Student: Which surface of this Streptomycetaceae acyl carrier protein does the antibody Fv cover?

Target: MNIKSRLEKIWAAHLECEDDFQSSDFFDCGGTSVTAVHLAADIQEEFGVEIDALEVVTHGDFLLLVNLIAERVAADSEGGH

Starting Fv: VH: EVKLVESEGGLVQPGSSMKFSCTASGFTFSRYAFAWVRQVPGKGLEWVANIENHRGRTDYLDSLKSRFIISRDNAKNILYLQMSSLKSEDTATYYCARYDPNTNVLYWGQGTTLTVSS VL: DIVMTQSQKFMSTSVGDRVSVTCKASQNVRDDVAWYQQKPGQSPKALIYSATNRVSGVPDRFTGSGSGTDFTLTINNVQSEDLAYFCQQSYTDKITFGGGTKLEIK

Co-folded model of the target and the binder:
């Protein structure tokens, strides 16, 4: 249920960041186009939402990405078939 | 105004079954995760079960997993807790709670009391 | 499971005092701690989220601090009610609560 701690595990698996990652940026943690694709895939699997690599890059602030995931989870619930 | 109202509690015998409902209003029910949390008289709070808004994933306190079932009806805005094989240690006030995924805090209903006694 | 310990079960205080309620996690929970107030006969009400942020509508006399394993709820200008306070960690899927701290107003 905690989106932030679940994203932390995914983030740490793909990025090298020893500082306070909650105030960190994707590129400052060594993010590349390849890692963005892998991160997006793990996010989709973990949360069951549509988020692509471009959205990971454009929402590269960790807390911004948390908020995007939360909005997509809530929206998918409302818009379900 | 956000409101969560649990169904009436009761006094039951050990081995009985019971189902609580929680009726929600004042917000979009399908956008939120929910939990049941219980408070044993004179003791602390215990997370019983939770159900996510997306995909309906559930999780339970390990000791309760075989006896308790959480479910939700998004069309009726109702959260449920089905309890079976009740024991005296299940005696508690049960709270319906809305889970905020951004803050990880709960908004609590007013509670309903279950007493399991011979 | 992560154990949340509130070592002071009861605290005596007076109206207008400043009180600190402590909570210790058995492992690092980052800032994933919330604080609740519970009045006798009522359900819990959220005060603080993410260790330091006040929930909307909560008075600024309530202040949360700490990170990692040691957390504090500071209550300024204590009111004339007997109230209980407890912490919650949400770092793991197995959410756990502190045992609570009850203020006894003289």
């Amino acid at each position: 249920m905690n989106i932030k701690s679940r994203l932390e595990k995914i983030w740490a698996a793909h990025l090298e960041c020893e500082d306070d990652f909650q105030s960190s940026d994707f590129f400052d943690c060594g993010g590349t186009s390849v890692t963005a694709v892998h991160l997006a895939a793990d996010i989709q699997e973990e949360f069951g939402v549509e988020i692509d690599a471009l959205e990971v890059v454009t929402h590269g602030d960790f807390l911004l990405l948390v908020n995007l995931i939360a909005e997509r989870v809530a929206a998918d619930s409302e818009g379900g078939h | 105004e956000v409101k969560l109202v649990e169904s009436e509690g009761g006094l039951v015998q050990p081995g009985s079954s019971m189902k609580f409902s929680c009726t929600a209003s004042g917000f979009t029910f399908s956008r939120y995760a929910f939990a049941w949390v219980r408070q044993v008289p004179g003791k602390g709070l215990e997370w019983v079960a939770n159900i996510e808004n997306h995909r309906g994933r559930t999780d339970y306190l390990d000791s309760l997993k075989s006896r308790f079932i959480i479910s939700r009806d998004n069309a009726k805005n109702i959260l449920y807790l089905q309890m079976s094989s009740l024991k005296s240690e299940d005696t508690a006030t049960y709270y319906c709670a809305r889970y905020d995924p951004n803050t990880n805090v709960l908004y609590w209903g007013q509670g309903t009391t279950l007493t399991v006694s011979s | 499971d992560i154990v949340m310990t509130q070592s002071q079960k009861f605290m005596s205080t007076s109206v207008g005092d400043r009180v600190s309620v402590t909570c210790k996690a058995s492992q690092n929970v980052r800032d994933d701690v919330a604080w609740y107030q519970q009045k006798p006969g009522q359900s819990p009400k959220a005060l603080i989220y993410s260790a330091t942020n006040r929930v909307s509508g909560v008075p600024d006399r309530f202040t949360g601090s700490g990170s990692g394993t040691d957390f504090t709820l500071t209550i300024n200008n204590v009111q004339s009610e007997d109230l209980a306070y407890f912490c919650q960690q949400s770092y793991t899927d197995k959410i756990t609560f502190g045992g609570g701290t009850k203020l006894e107003i003289k």

Tutor: It covers the N-terminus, the start of the first helix and the C-terminal helix. H: and L: mark the antibody's heavy and light chains, each numbered sequentially, and unprefixed residues are the target's. All structures and binding outcomes here are computational estimates, and none has been measured.

Student: What happens with H:Tyr99 to Phe?

Tutor: This CDR-H3 tyrosine rests against Met1. Computed binding goes down sharply, and no reliable pose emerges. Only the hydroxyl is removed, so it may matter, though the starting contacts don't show why.

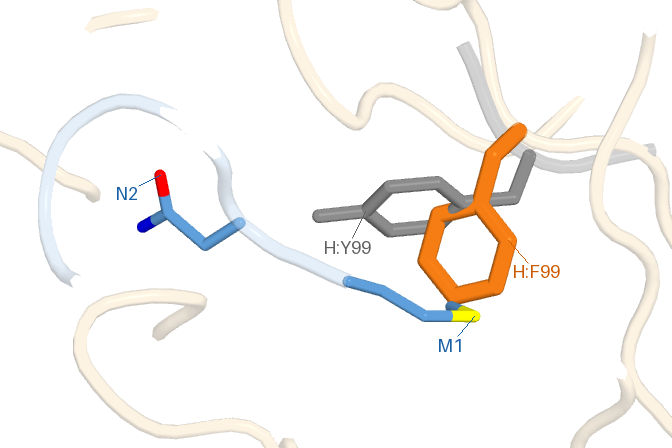
H:Tyr99 to Phe, overlaid on the earlier pose by Met1 and Asn2, with old side chain gray, new orange and target blue. Each close-up shows one of several predicted models, with close polar atoms joined by dashes; the text goes by what most predictions agree on, which may be fewer bonds.

Student: How about H:Arg31 to Glu, H:Asn53 to Ile, H:His54 to Phe and L:Asp31 to Trp together?

Tutor: H:Arg31 pairs with Glu78, H:Asn53 grazes the C-terminal helix, H:His54 hydrogen-bonds to the Gly48 backbone, and L:Asp31 pairs with Lys4. The modelled interface deteriorates badly, leaving placement uncertain. Lost charge pairing is a plausible cause, but no single swap can be blamed.

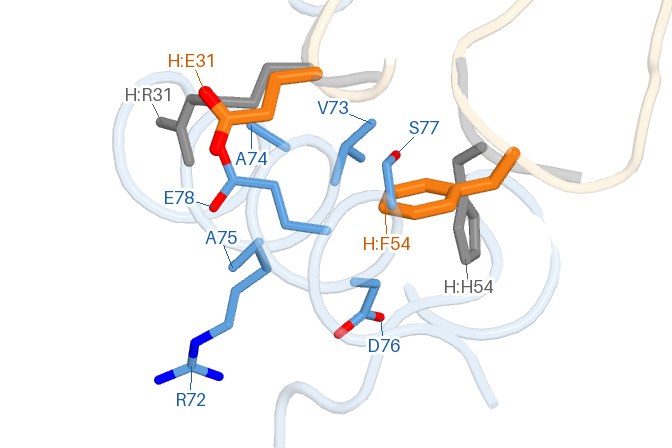
H:His54 to Phe and H:Arg31 to Glu, overlaid near Arg72 through Glu78.

Student: And H:Arg57 to Tyr?

Tutor: This CDR-H2 arginine lies near Arg6, another positive charge. The modelled interaction gets much weaker, with no dependable pose. Removing repulsion should help, so the contacts leave this unexplained.

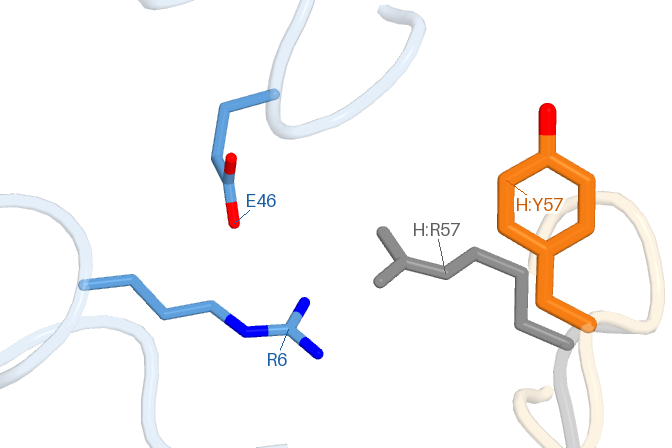
H:Arg57 to Tyr, with Arg6 and Glu46.

Student: What about L:Tyr91 to Arg in CDR-L3?

Tutor: The tyrosine lies against Ser5 and hydrogen-bonds to it through its own backbone. Computed binding drops steeply, and the pose is unresolved. A flexible, charged chain may be a poor substitute for a flat ring here.

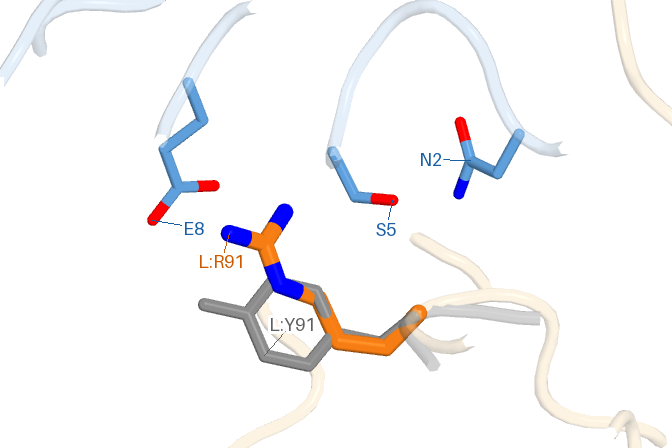
L:Tyr91 to Arg, overlaid near Asn2, Ser5 and Glu8.

Student: Suppose we combine H:Asn53 to Ser, H:Arg57 to Gln, L:Tyr91 to Thr and L:Asp93 to Glu?

Tutor: The first three sit by the C-terminal helix, Arg6 and Ser5 respectively, while L:Asp93 hydrogen-bonds to the Met1 backbone. The modelled interface is far poorer, without a trustworthy pose. Losing the ring again may contribute, but this round cannot isolate it.

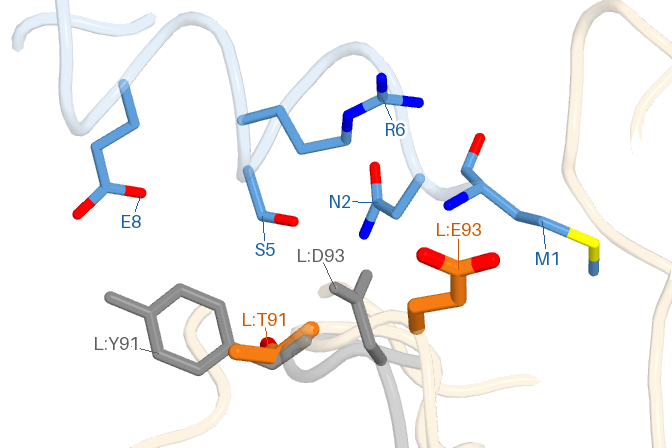
L:Tyr91 to Thr and L:Asp93 to Glu, overlaid near Met1, Ser5 and Glu8.

Student: What does L:Asp31 to Leu do alone?

Tutor: This CDR-L1 aspartate forms a salt bridge with Lys4. Computed binding falls a long way, and the antibody finds no convincing position. Leucine, like tryptophan earlier, cannot pair with lysine, which suggests the negative charge matters.

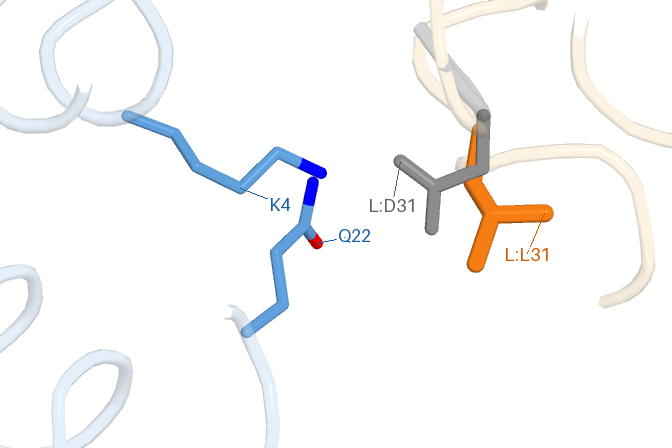
L:Asp31 to Leu, overlaid near Lys4 and Gln22.

Student: And H:Arg57 to Lys?

Tutor: The arginine is still that like-charged neighbor of Arg6. The modelled interaction weakens greatly, again with no reliable pose. Both keeping and removing the charge have now fared badly, so charge alone is no explanation.

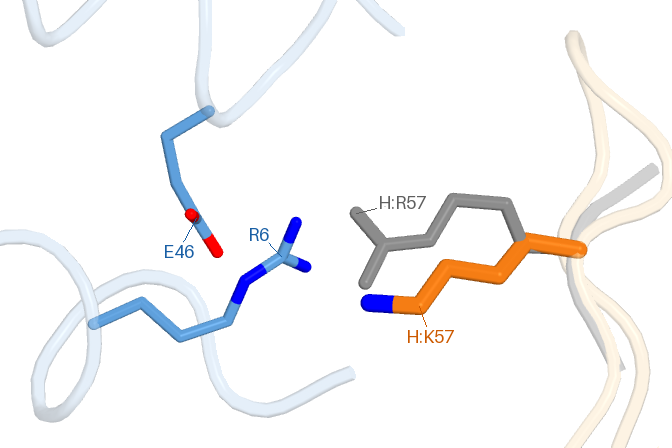
H:Arg57 to Lys, overlaid near Arg6 and Glu46.

Student: What comes of H:Ser30 to Leu in CDR-H1?

Tutor: The serine's backbone hydrogen-bonds to Ser77. Computed binding is essentially unchanged. Leucine leans on Glu78 instead, and L:Asp93 loses its bond to Met1, perhaps an even trade. The starting design remains the best design so far.

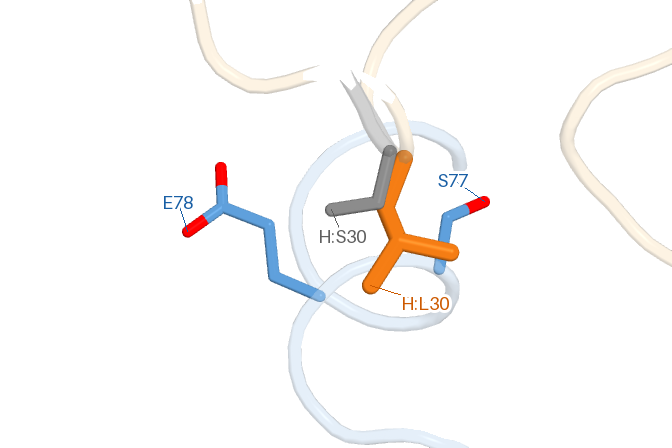
H:Ser30 to Leu, with Ser77 and Glu78.

Student: How does H:Pro101 to Tyr fare?

Tutor: This CDR-H3 proline touches Ile3. The modelled interface improves, making this the best design so far. Tyrosine reaches both Ile3 and Val73, probably covering more nonpolar surface. H:Asn53 also gains hydrogen bonds to the backbone of Val73 and Ala74, although H:Glu52 loses its salt bridge with Arg6.

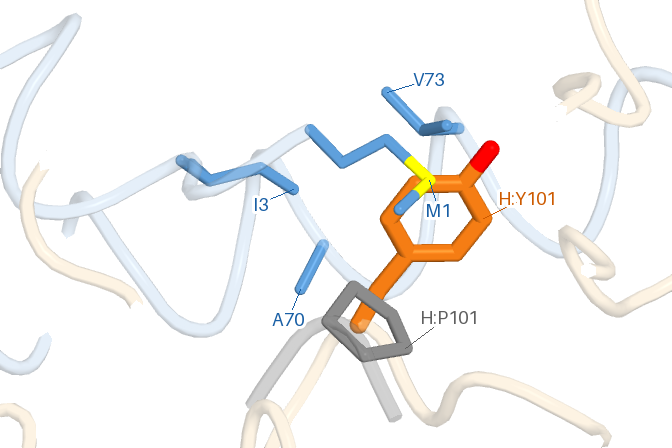
H:Pro101 to Tyr, with Met1, Ile3, Ala70 and Val73.

Student: With that tyrosine in place, what about H:Ala33 to Glu?

Tutor: The CDR-H1 alanine just brushes Met1. Computed binding goes down heavily, so alanine stays. Glutamate presses against Met1, while H:Trp47 and H:Asn50 lose contact with it. A larger, charged side chain probably disrupts the pocket around the methionine.

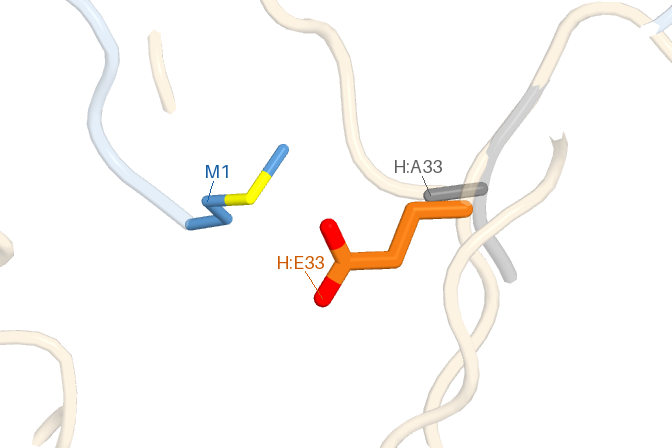
H:Ala33 to Glu, with Met1.

Student: And H:Asn102 to Phe?

Tutor: This CDR-H3 asparagine only skims Asn67 and Ala70. The modelled interaction gets stronger, and the swap joins the best design so far. The ring lies on Ala70 and Glu71, likely making use of helix surface that the small polar residue left uncovered.

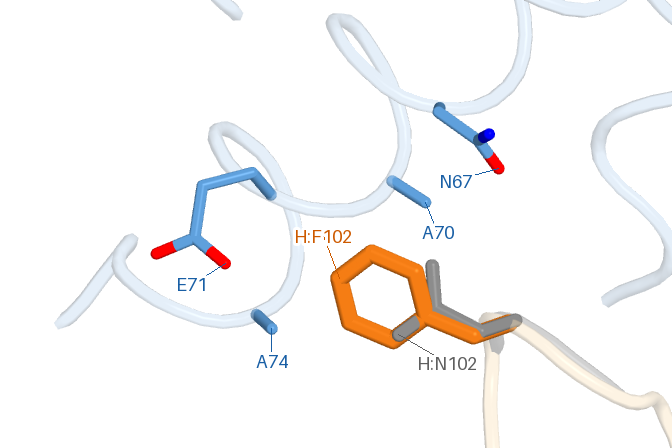
H:Asn102 to Phe, with Asn67, Ala70, Glu71 and Ala74.

Student: What about L:Ser90 to Asp?

Tutor: This CDR-L3 serine bonds to Asn2 through its backbone. Computed binding holds about level, so the swap is set aside. Aspartate keeps that bond and adds packing and a side-chain hydrogen bond to Asn2. The cost of shedding water from a charge may offset those gains.

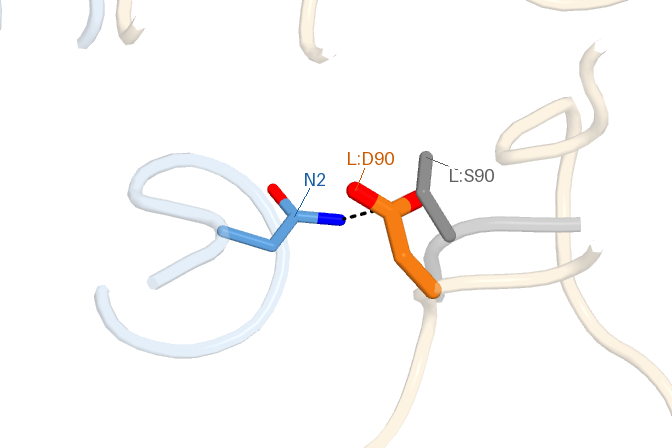
L:Ser90 to Asp, with Asn2.

Student: And H:Arg55 to Pro in CDR-H2?

Tutor: By now this arginine has no lasting contact with the target. The modelled interaction stays much the same, and arginine is retained. Proline makes no consistent contact either, so the position seems to contribute little.

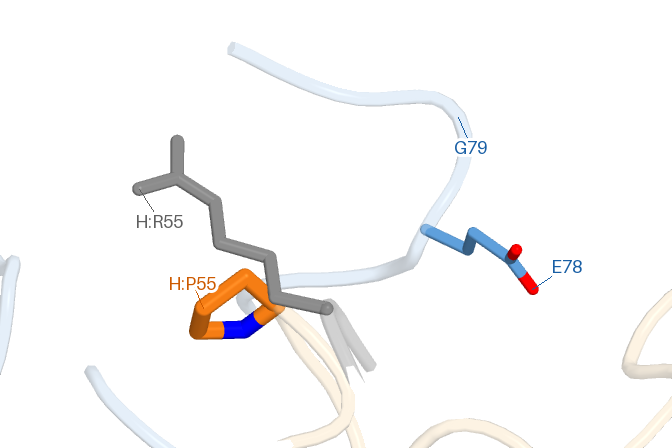
H:Arg55 to Pro, with Glu78 and Gly79.

Student: What if H:Ala33 to Val, H:Asn50 to Ser, H:Asn53 to Lys and H:Tyr101 to Phe come together?

Tutor: H:Ala33 and H:Asn50 now both touch Met1, H:Asn53 bonds to the Val73 backbone, and H:Tyr101 covers Ile3 and Val73. The modelled interface deteriorates severely, so none is kept. Valine, lysine and phenylalanine preserve their contacts, and new salt bridges appear, including H:Lys53 with Asp76, but serine lets go of Met1. A disturbed methionine pocket may be responsible, though the swaps cannot be separated.

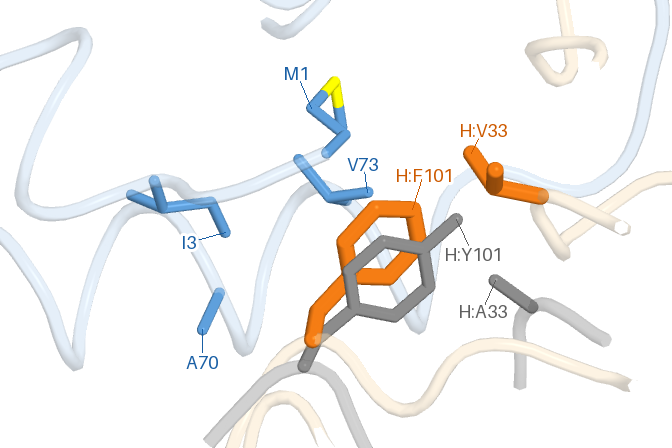
H:Tyr101 to Phe and H:Ala33 to Val, with Met1, Ile3, Ala70 and Val73.

Student: How about H:Glu52 to Trp?

Tutor: This CDR-H2 glutamate also sits against Met1. Computed binding plunges, and no credible pose remains. Tryptophan is probably too bulky for the pocket's edge.

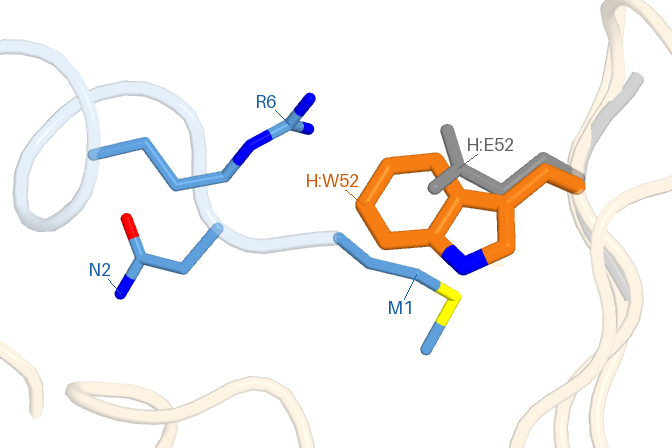
H:Glu52 to Trp, overlaid near Met1, Asn2 and Arg6.

Student: And H:Gly56 to Asp, H:Arg57 to Leu, L:Ser90 to Asp and L:Asp93 to Pro together?

Tutor: H:Gly56 has no steady partner, H:Arg57 is near Arg6, L:Ser90 bonds to Asn2, and L:Asp93 now hardly reaches Met1. The modelled interaction gets stronger, and all four are kept. L:Asp90 again adds contacts with Asn2, and H:Glu52 bonds to the Met1 backbone, while the other three new residues make no stable contact. Relieved repulsion or altered loop shape could help, but L:Asp90 alone was neutral and other H:Arg57 replacements fared badly, so the credit belongs to the group.

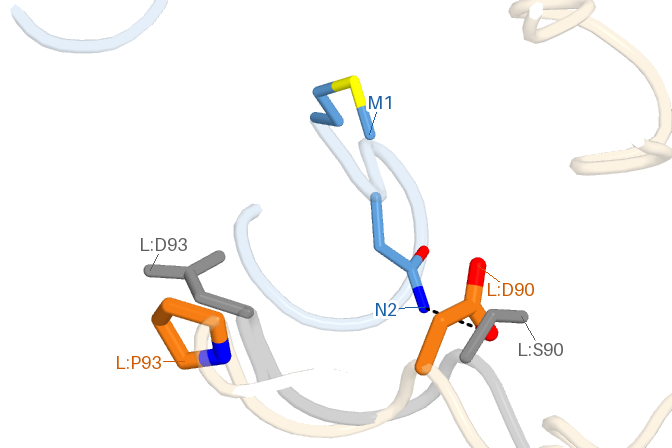
L:Ser90 to Asp and L:Asp93 to Pro, with Met1 and Asn2.

Student: Which design is best overall?

Tutor: That last one, carrying H:Asp56, H:Leu57, H:Tyr101, H:Phe102, L:Asp90 and L:Pro93. Its modelled interface is confidently placed, and its computed binding is far above the start's.

Final Fv: VH: EVKLVESEGGLVQPGSSMKFSCTASGFTFSRYAFAWVRQVPGKGLEWVANIENHRDLTDYLDSLKSRFIISRDNAKNILYLQMSSLKSEDTATYYCARYDYFTNVLYWGQGTTLTVSS VL: DIVMTQSQKFMSTSVGDRVSVTCKASQNVRDDVAWYQQKPGQSPKALIYSATNRVSGVPDRFTGSGSGTDFTLTINNVQSEDLAYFCQQDYTPKITFGGGTKLEIK

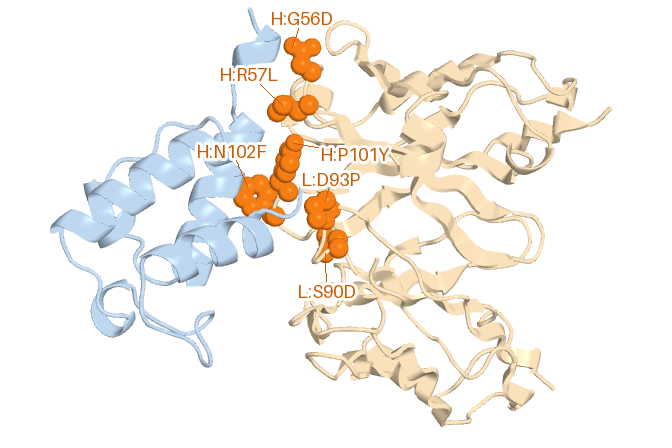
The final complex, with target pale blue, binder pale orange and changed side chains as orange spheres.

Student: So what does this target want from a binder?

Tutor: The predictions favor a snug pocket for Met1, built from a small H:Ala33 with H:Trp47, H:Asn50, H:Glu52 and H:Tyr99. They favor aromatic rings at H:101 and H:102, covering Ile3 and the helix face from Ala70 to Ala74, and tyrosine at L:91 against Ser5 and Glu8.

Around these, the model pairs Lys4 with L:Asp31 and L:Asp32, Glu8 with L:Arg30, and Glu71 with H:Arg31, while L:Asp32 and L:Asp90 hydrogen-bond to Asn2. H:30 and H:55 each tolerate the one swap tried, whereas H:57 is unpredictable. The predictions argue against crowding Met1, removing the H:Tyr99 hydroxyl, or giving up the L:Tyr91 ring or the L:Asp31 charge.